The target is a cystatin-B-like protein from the red-bellied piranha, Pygocentrus nattereri, and the sequence used may be a single domain. Its binding site spans a helix, neighbouring strands and their loops.

Target sequence: MTTMCSRPNTANQNIQTYCDEVKPRVDSRTGKTHDVFIAKTYITKPGDQTVYLVKVHVGGDTYYHVKLMKNPAALWNKAVLQSTQIGMKLNDPLQF

The starting design was an 88-residue minibinder: QLIPPPSGKNMTIEDLADALSIFLSDNGVLAYVEPDKKDKHKLRVYWVKNGVKKTAILKVEKQKDGKYKMKLNGIIVDFKKLVKVLKQ

Backbone model:
Amino acid sequence: MTTMCSRPNTANQNIQTYCDEVKPRVDSRTGKTHDVFIAKTYITKPGDQTVYLVKVHVGGDTYYHVKLMKNPAALWNKAVLQSTQIGMKLNDPLQF
Amino acid sequence: QLIPPPSGKNMTIEDLADALSIFLSDNGVLAYVEPDKKDKHKLRVYWVKNGVKKTAILKVEKQKDGKYKMKLNGIIVDFKKLVKVLKQ
């Protein structure tokens, strides 16, 4: 039985910032430079979660589901990329 | 299709930093690890303990088998040992 995740939230500037911080790592791991990299929606793991799963528009009708960690520590803390699911569609659900 | 982090022989120092950041966080050390901008054989480790920001330098060297040898203050450490040291 799949555990219910939080309902997707509309991405905000903070989420876009986290995505921008991991974008160089996404580019490196996929072997592509993404001119379009726009966060649309996201979910978090239940509880005091520092892990985000973000639906990112990468152009056309193609989306990635980008899994990243953002530590709550102060100014030194940048987002860290965990994994990238490529080849997703707008209506593919976000699921951990 | 899932694109996981690289492992084994193809692991870059950036990949090691990502892996350490995740491992430390998963084990109760709220840490961020990044490559040193000047020295390709160093990682900078930032973490918080009891509300106090801490830093350390890991010296790293990629071995012939593609794995990394890591030292903290001259002492060889692996991922698990590093958790213990940073929690002290």
């Amino acid at each position: 039985m799949t555990t219910m995740c939080s309902r997707p939230n509309t991405a905000n500037q903070n989420i876009q910032t986290y995505c921008d911080e991991v974008k160089p790592r996404v580019d490196s791991r996929t072997g592509k430079t993404h001119d379009v990299f726009i966060a649309k929606t996201y979910i978090t793991k239940p509880g005091d979660q520092t892990v985000y799963l973000v639906k990112v528009h990468v152009g056309g009708d193609t989306y990635y589901h980008v899994k990243l960690m953002k530590n709550p520590a102060a100014l030194w803390n940048k987002a860290v990329l965990q994994s990238t699911q490529i080849g997703m569609k707008l209506n593919d659900p976000l699921q951990f | 299709q899932l694109i996981p982090p690289p492992s084994g022989k193809n692991m870059t120092i950036e990949d090691l930093a990502d892996a350490l950041s995740i491992f430390l966080s998963d084990n109760g050390v709220l840490a961020y690890v990044e490559p040193d901008k000047k020295d390709k054989h160093k990682l900078r480790v930032y973490w918080v303990k009891n509300g106090v920001k801490k830093t350390a330098i890991l010296k790293v060297e990629k071995q012939k088998d593609g794995k990394y040898k890591m030292k903290l203050n001259g002492i060889i450490v692996d991922f698990k040992k590093l958790v213990k040291v940073l929690k002290q």

The target's helix offered positively charged R25 and R29, its strands offered M69, V80, Q82 and T84, and its loops added N71, W76, K78 and I86. All structures and binding changes here were computed, not measured, and reflect how a structure prediction model rated each variant's interface. Every substitution was made in the binder, starting from the best design so far, called the parent.

The first design changed E to V at position 14 and D to R at position 18, both in the first helix. E14 had grazed target R25, while D18 formed salt bridges with target R25 and R29. The predicted effect was strongly negative, and no reliable binding arrangement emerged. Placing arginine beside arginines probably replaced attraction with repulsion, though the valine may have contributed.

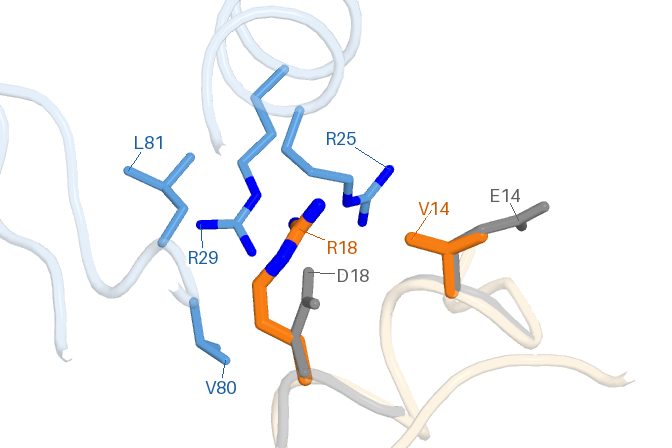
D to R at 18 and E to V at 14, overlaid on the parent's pose near target R25 and R29, with old side chains gray, new ones orange and target residues blue. Each close-up shows one of several predicted models, with close polar atoms joined by dashes; the text goes by what most predictions agree on, which may be fewer bonds.

Next came D to N at position 18, the salt-bridging site, and K to R at position 53, which had rested against target W76. This was a much poorer predicted binder. N18 touched target R25 and hydrogen-bonded to the backbone of target L81, but the salt bridges were gone, and R53 only skimmed the target's W76 loop. Asparagine is close to aspartate in shape, so lost charge is a plausible cause.

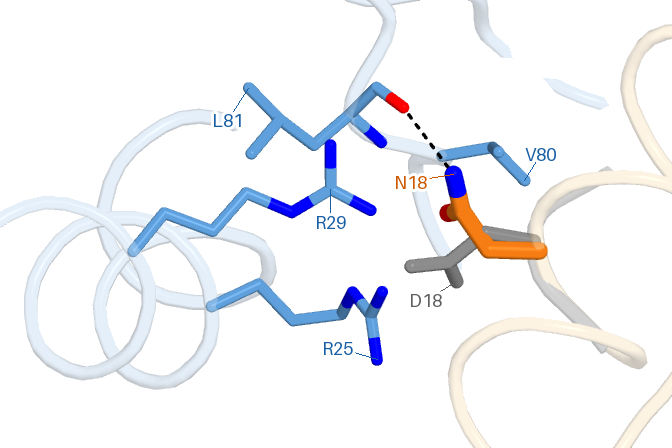
D to N at 18, beside target R25, R29 and L81.

Another design combined I to F at position 3, E to L at position 14 and Y to P at position 46. Binder I3 had lain against target R29 and I86, with a backbone hydrogen bond to target T84; binder E14 was near target R25, and Y46 met target W76. These substitutions were predicted to destabilize the complex severely, leaving its geometry uncertain. Proline lacks a backbone NH and may have disrupted its strand.

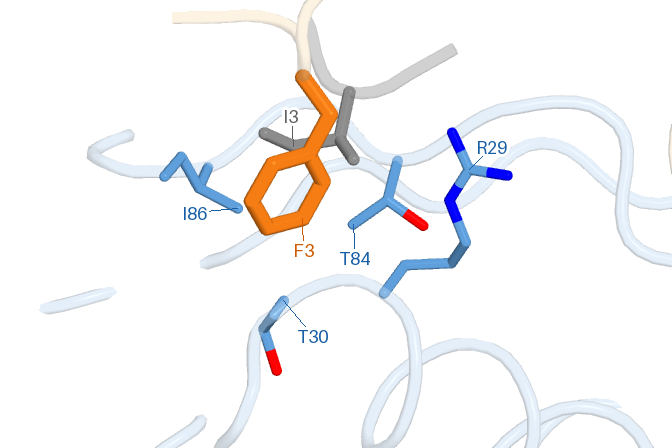
I to F at 3, near target R29, T84 and I86.

S to Q at position 21 was paired with A to Y at position 31. The serine had touched target V80, and the alanine's backbone had hydrogen-bonded to target N71. Predicted binding was far poorer. Q21 still reached target V80, but Y31 lost the hydrogen bond and binder Y32 lost target V80, suggesting that added bulk displaced this strand.

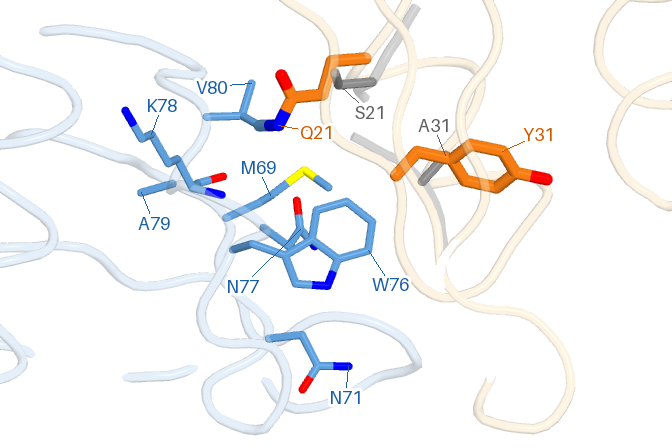
S to Q at 21 and A to Y at 31, near target N71 and V80.

The following design changed Q to F at position 1, D to Y at position 15 and I to R at position 22. The old residues had respectively hydrogen-bonded to target I86 through the backbone, paired with target R25, and nestled against target V80 and Q82. The predicted effect was heavily negative, with no dependable placement. Losing an acid and putting charge against valine could both have hurt.

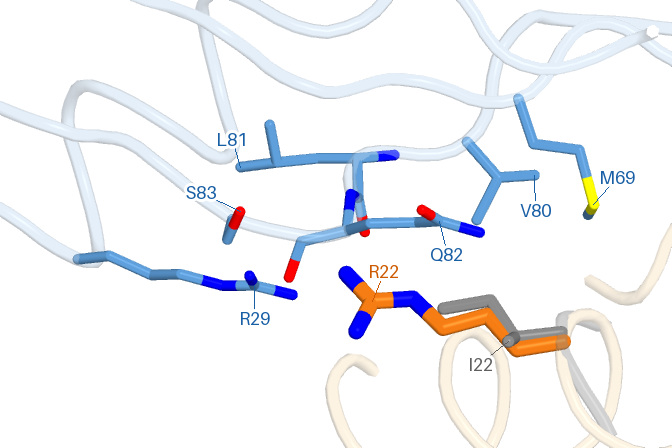
I to R at 22, overlaid on the parent's pose near target V80 and Q82.

D to E at position 15, I to E at position 22 and A to V at position 31 altered the residues contacting target R25, V80 and Q82, and N71, respectively. The result was a far poorer predicted binder that could not be confidently docked. Position 22 may need to stay nonpolar, although the other substitutions cloud that reading.

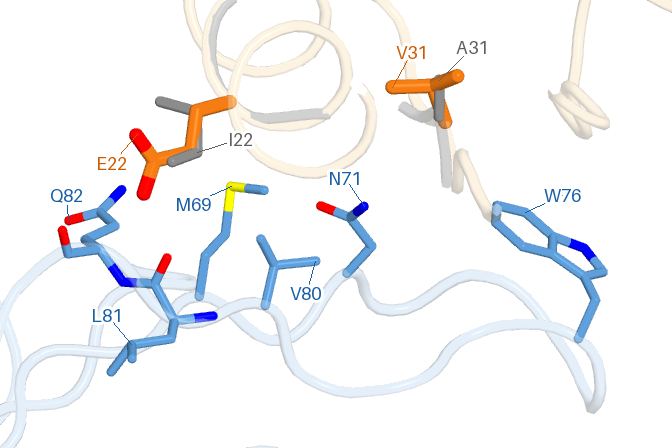
I to E at 22 and A to V at 31, overlaid on the parent's pose near target N71, V80 and Q82.

Then came E to D at position 14, on the fringe of target R25, and M to V at position 70, which had no lasting target contact. The predicted effect was negative. D14 gained a salt bridge to target R25 as binder D15 lost its own, so the acids may simply have traded roles. V70 stayed off the interface.

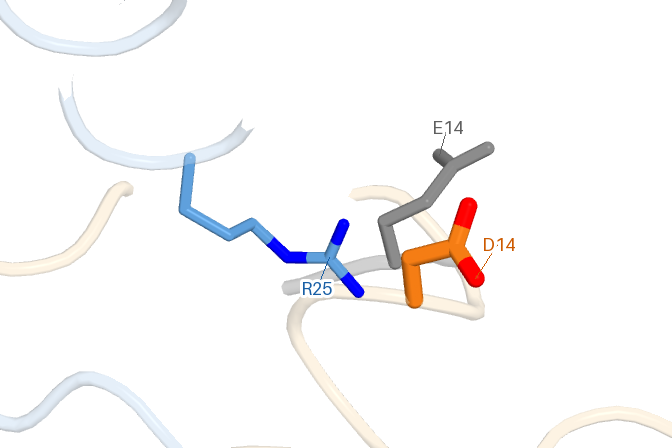
E to D at 14, beside target R25.

At the N-terminus, one design changed Q to W at position 1, L to A at position 2 and I to T at position 3. Q1 and I3 had both leaned on target I86, while L2 brushed target S83 through Q85. This was predicted to destabilize the complex greatly. The backbone hydrogen bonds survived, but W1 and T3 no longer packed against target I86, implying that backbone pairing alone was insufficient.

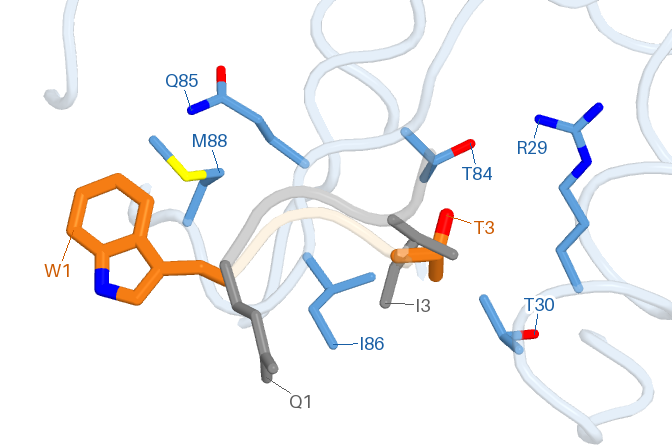
Q to W at 1 and I to T at 3, near target R29, T84 and I86.

D to R at position 15 came with L to V at position 30 and A to E at position 31. D15 had paired with target R25, L30 had grazed target N71, and A31 had hydrogen-bonded to that asparagine. The design was a much poorer predicted binder, without a trustworthy pose. Reversing a charge beside the target's arginines is one likely reason.

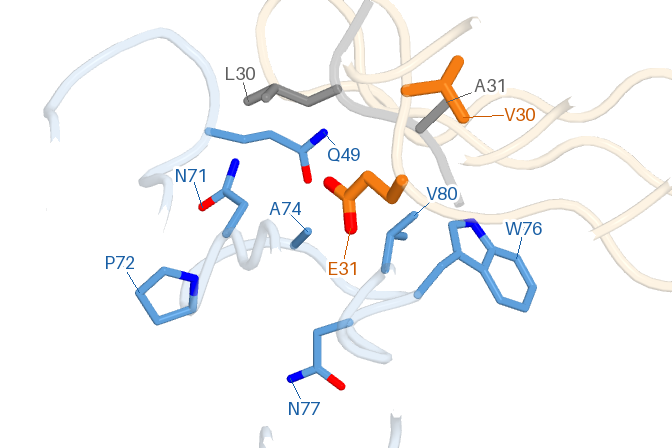
L to V at 30 and A to E at 31, near target N71 and W76.

E to K at position 14 and L to I at position 30 replaced residues with only glancing contacts, to target R25 and N71 respectively. The pair was predicted to destabilize the complex. Both contacts remained marginal, though lysine may have been unwelcome near the target's positive charge.

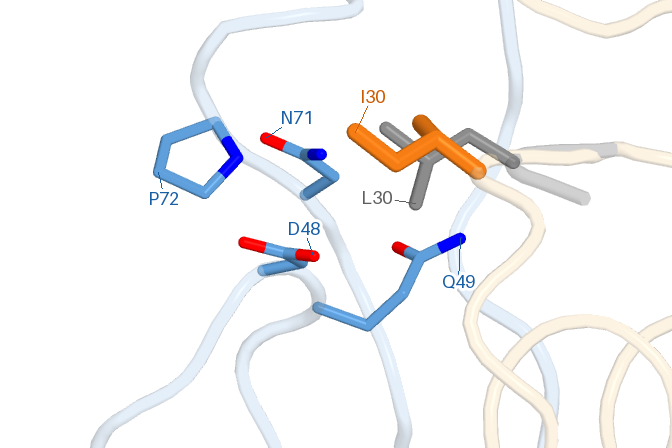
L to I at 30, near target Q49 and N71.

I to M at position 22 and Y to W at position 32 changed residues that shared target V80, with I22 also touching target Q82 and Y32 target K78. The predicted effect was strongly negative, and the binder's placement became unreliable. Both replacements remained largely hydrophobic, so shape probably matters here too.

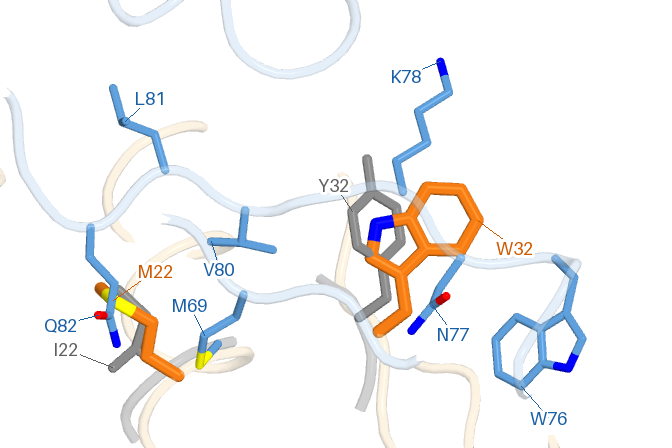
I to M at 22 and Y to W at 32, near target K78, V80 and Q82.

L to I at position 30, at the edge of target N71, was next combined with V to A at position 83, in the binder's second helix and without sustained target contact. This was a better predicted binder and became the parent. I30 now sat against target N71, and binder I22 reached target M69. Closer packing may have helped, but I30 had also appeared in a poorer design, so neither substitution can take sole credit.

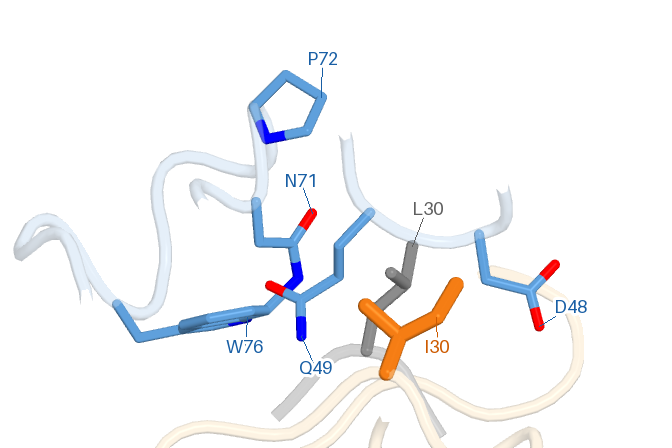
L to I at 30, among target Q49, N71 and W76.

The new parent received E to A at position 14, which had skimmed target R25, and K to R at position 84, which had no persistent contact. The predicted effect was sharply negative. Binder I5's eventual site aside, the direct contacts of the substituted residues hardly changed, leaving the size of the drop unexplained. Elsewhere, binder P5, I22 and I30 lost target Q82, M69 and N71 respectively, while I22 gained target V80.

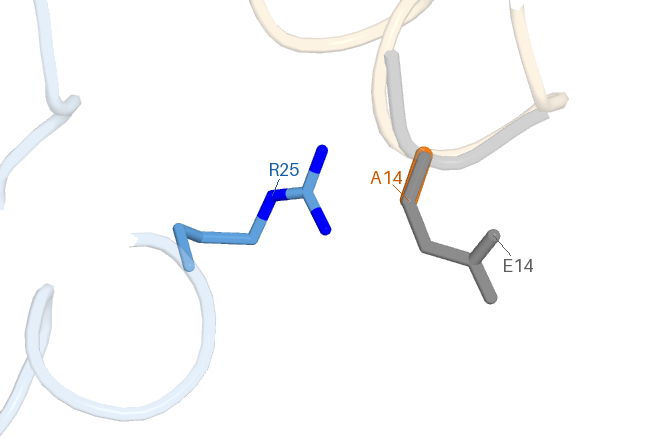
E to A at 14, beside target R25.

Another design changed L to I at position 2, K to R at position 59 and D to T at position 78. Only L2 had contacted the target, lightly, along S83 through Q85. It was a far poorer predicted binder. I2 settled against target Q85 and binder D15 paired with target R29, while binder S25 lost a hydrogen bond to target Q49. These mixed shifts offer no clear explanation.

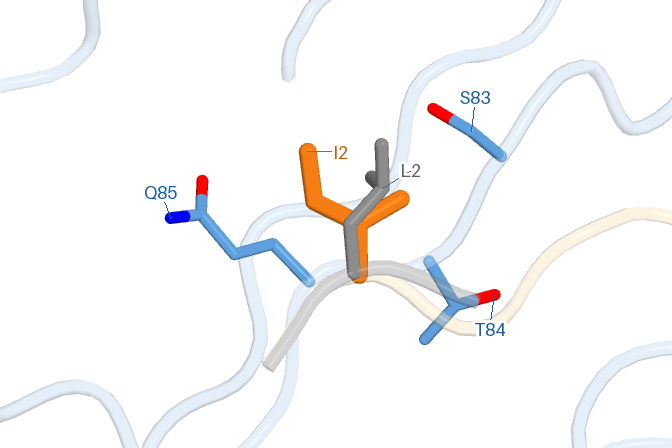
L to I at 2, along target S83, T84 and Q85.

L to F at position 2, D to L at position 18 and K to D at position 54 followed. L2 had brushed the target's strand, D18 had bridged target R25 and R29, and K54 had no stable contact. The substitutions were predicted to destabilize the complex badly, and no convincing arrangement was found. As with the other replacements of D18, lost negative charge was the likeliest cause.

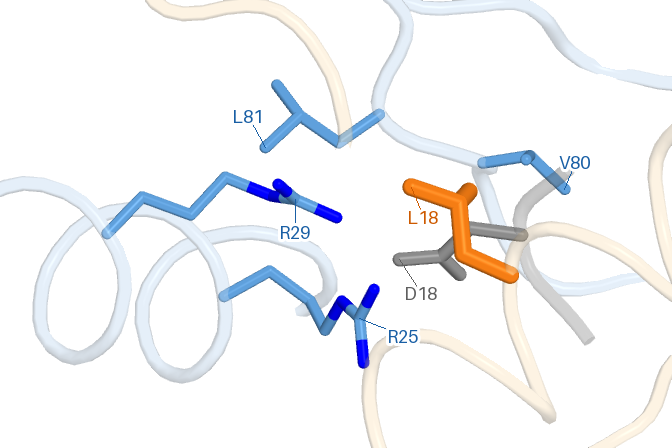
D to L at 18, near target R25 and R29.

The next design changed L to V at position 2, P to I at position 5 and K to S at position 71. L2 had grazed the target's strand, P5 had rested on target Q82, and binder K71 had no steady partner. The combination was predicted to stabilize the complex and was carried forward. V2 met target Q85, I5 lay against target R29, and binder D15 switched from target R25 to R29. Isoleucine may suit the nonpolar stem of that arginine. However, the poorer design containing I2 also gained the Q85 contact and D15's bridge to R29, so those alone do not explain the gain.

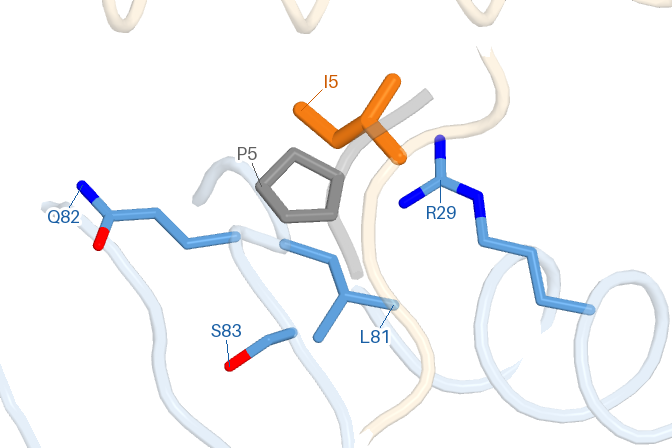
P to I at 5, near target R29 and Q82.

I to L at position 5, S to P at position 21 and I to V at position 22 altered this parent's contacts with target R29, V80 and Q82. The predicted effect was strongly negative, with the pose unresolved. Proline probably disturbed the binder's helix, and the shorter valine may have reached less well.

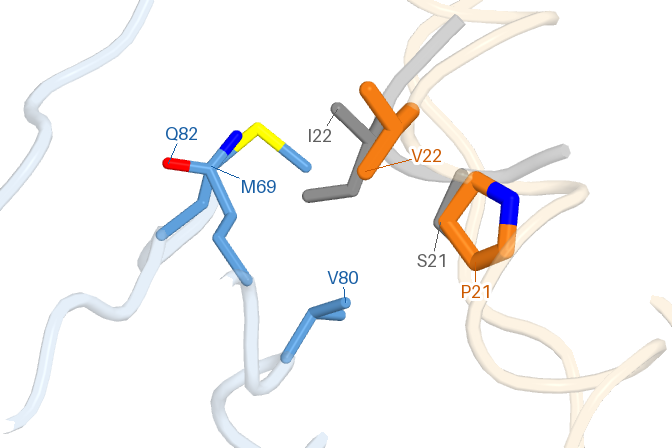
S to P at 21 and I to V at 22, near target M69, V80 and Q82.

S to I at position 21 was combined with Y to E at position 32 and Y to L at position 46. S21 had touched target V80, Y32 had spanned target W76, N77, K78 and V80, and Y46 had met target W76. This was a poorer predicted binder. I21 and L46 kept their partners, but E32 retained only target W76, and binder K53 lost that tryptophan. Removing the aromatic rings probably reduced coverage of this loop.

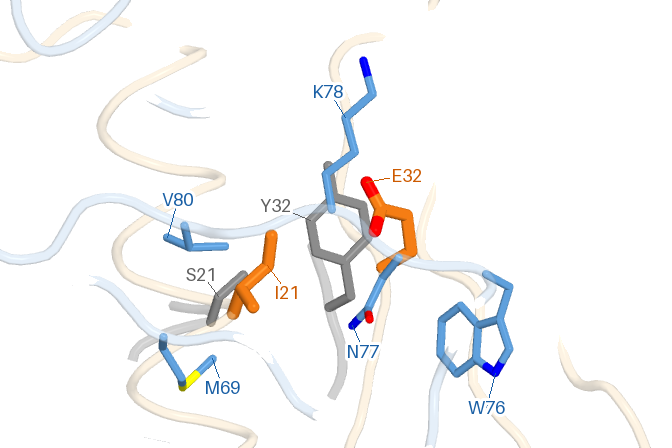
S to I at 21 and Y to E at 32, near target W76, K78 and V80.

The best design overall carried L to V at position 2, P to I at position 5, L to I at position 30, K to S at position 71 and V to A at position 83. It was a far better predicted binder than the start, with a confidently modelled interface.

Final sequence: QVIPIPSGKNMTIEDLADALSIFLSDNGVIAYVEPDKKDKHKLRVYWVKNGVKKTAILKVEKQKDGKYKMSLNGIIVDFKKLAKVLKQ

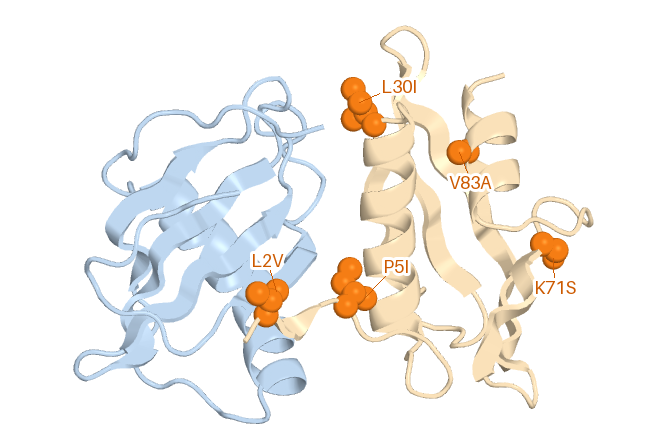
The final complex, with the target pale blue, the binder pale orange and side chains differing from the start as orange spheres.

For this target, the predictions favor acids at binder positions 14, 15 and especially 18, facing target R25 and R29. They favor an N-terminal segment whose backbone pairs with target T84 and I86, with branched nonpolar side chains at binder positions 2, 3 and 5 against target Q85, I86 and R29. Binder S21 and I22 suit the surface around target V80, and tyrosines at binder positions 32 and 46 suit the target's W76 loop. The predictions argue against positive charge near the arginines, charge at position 22, larger residues at position 31, and proline within the contacting helix or strands. Because the substitutions always came in groups, each preference remains an inference.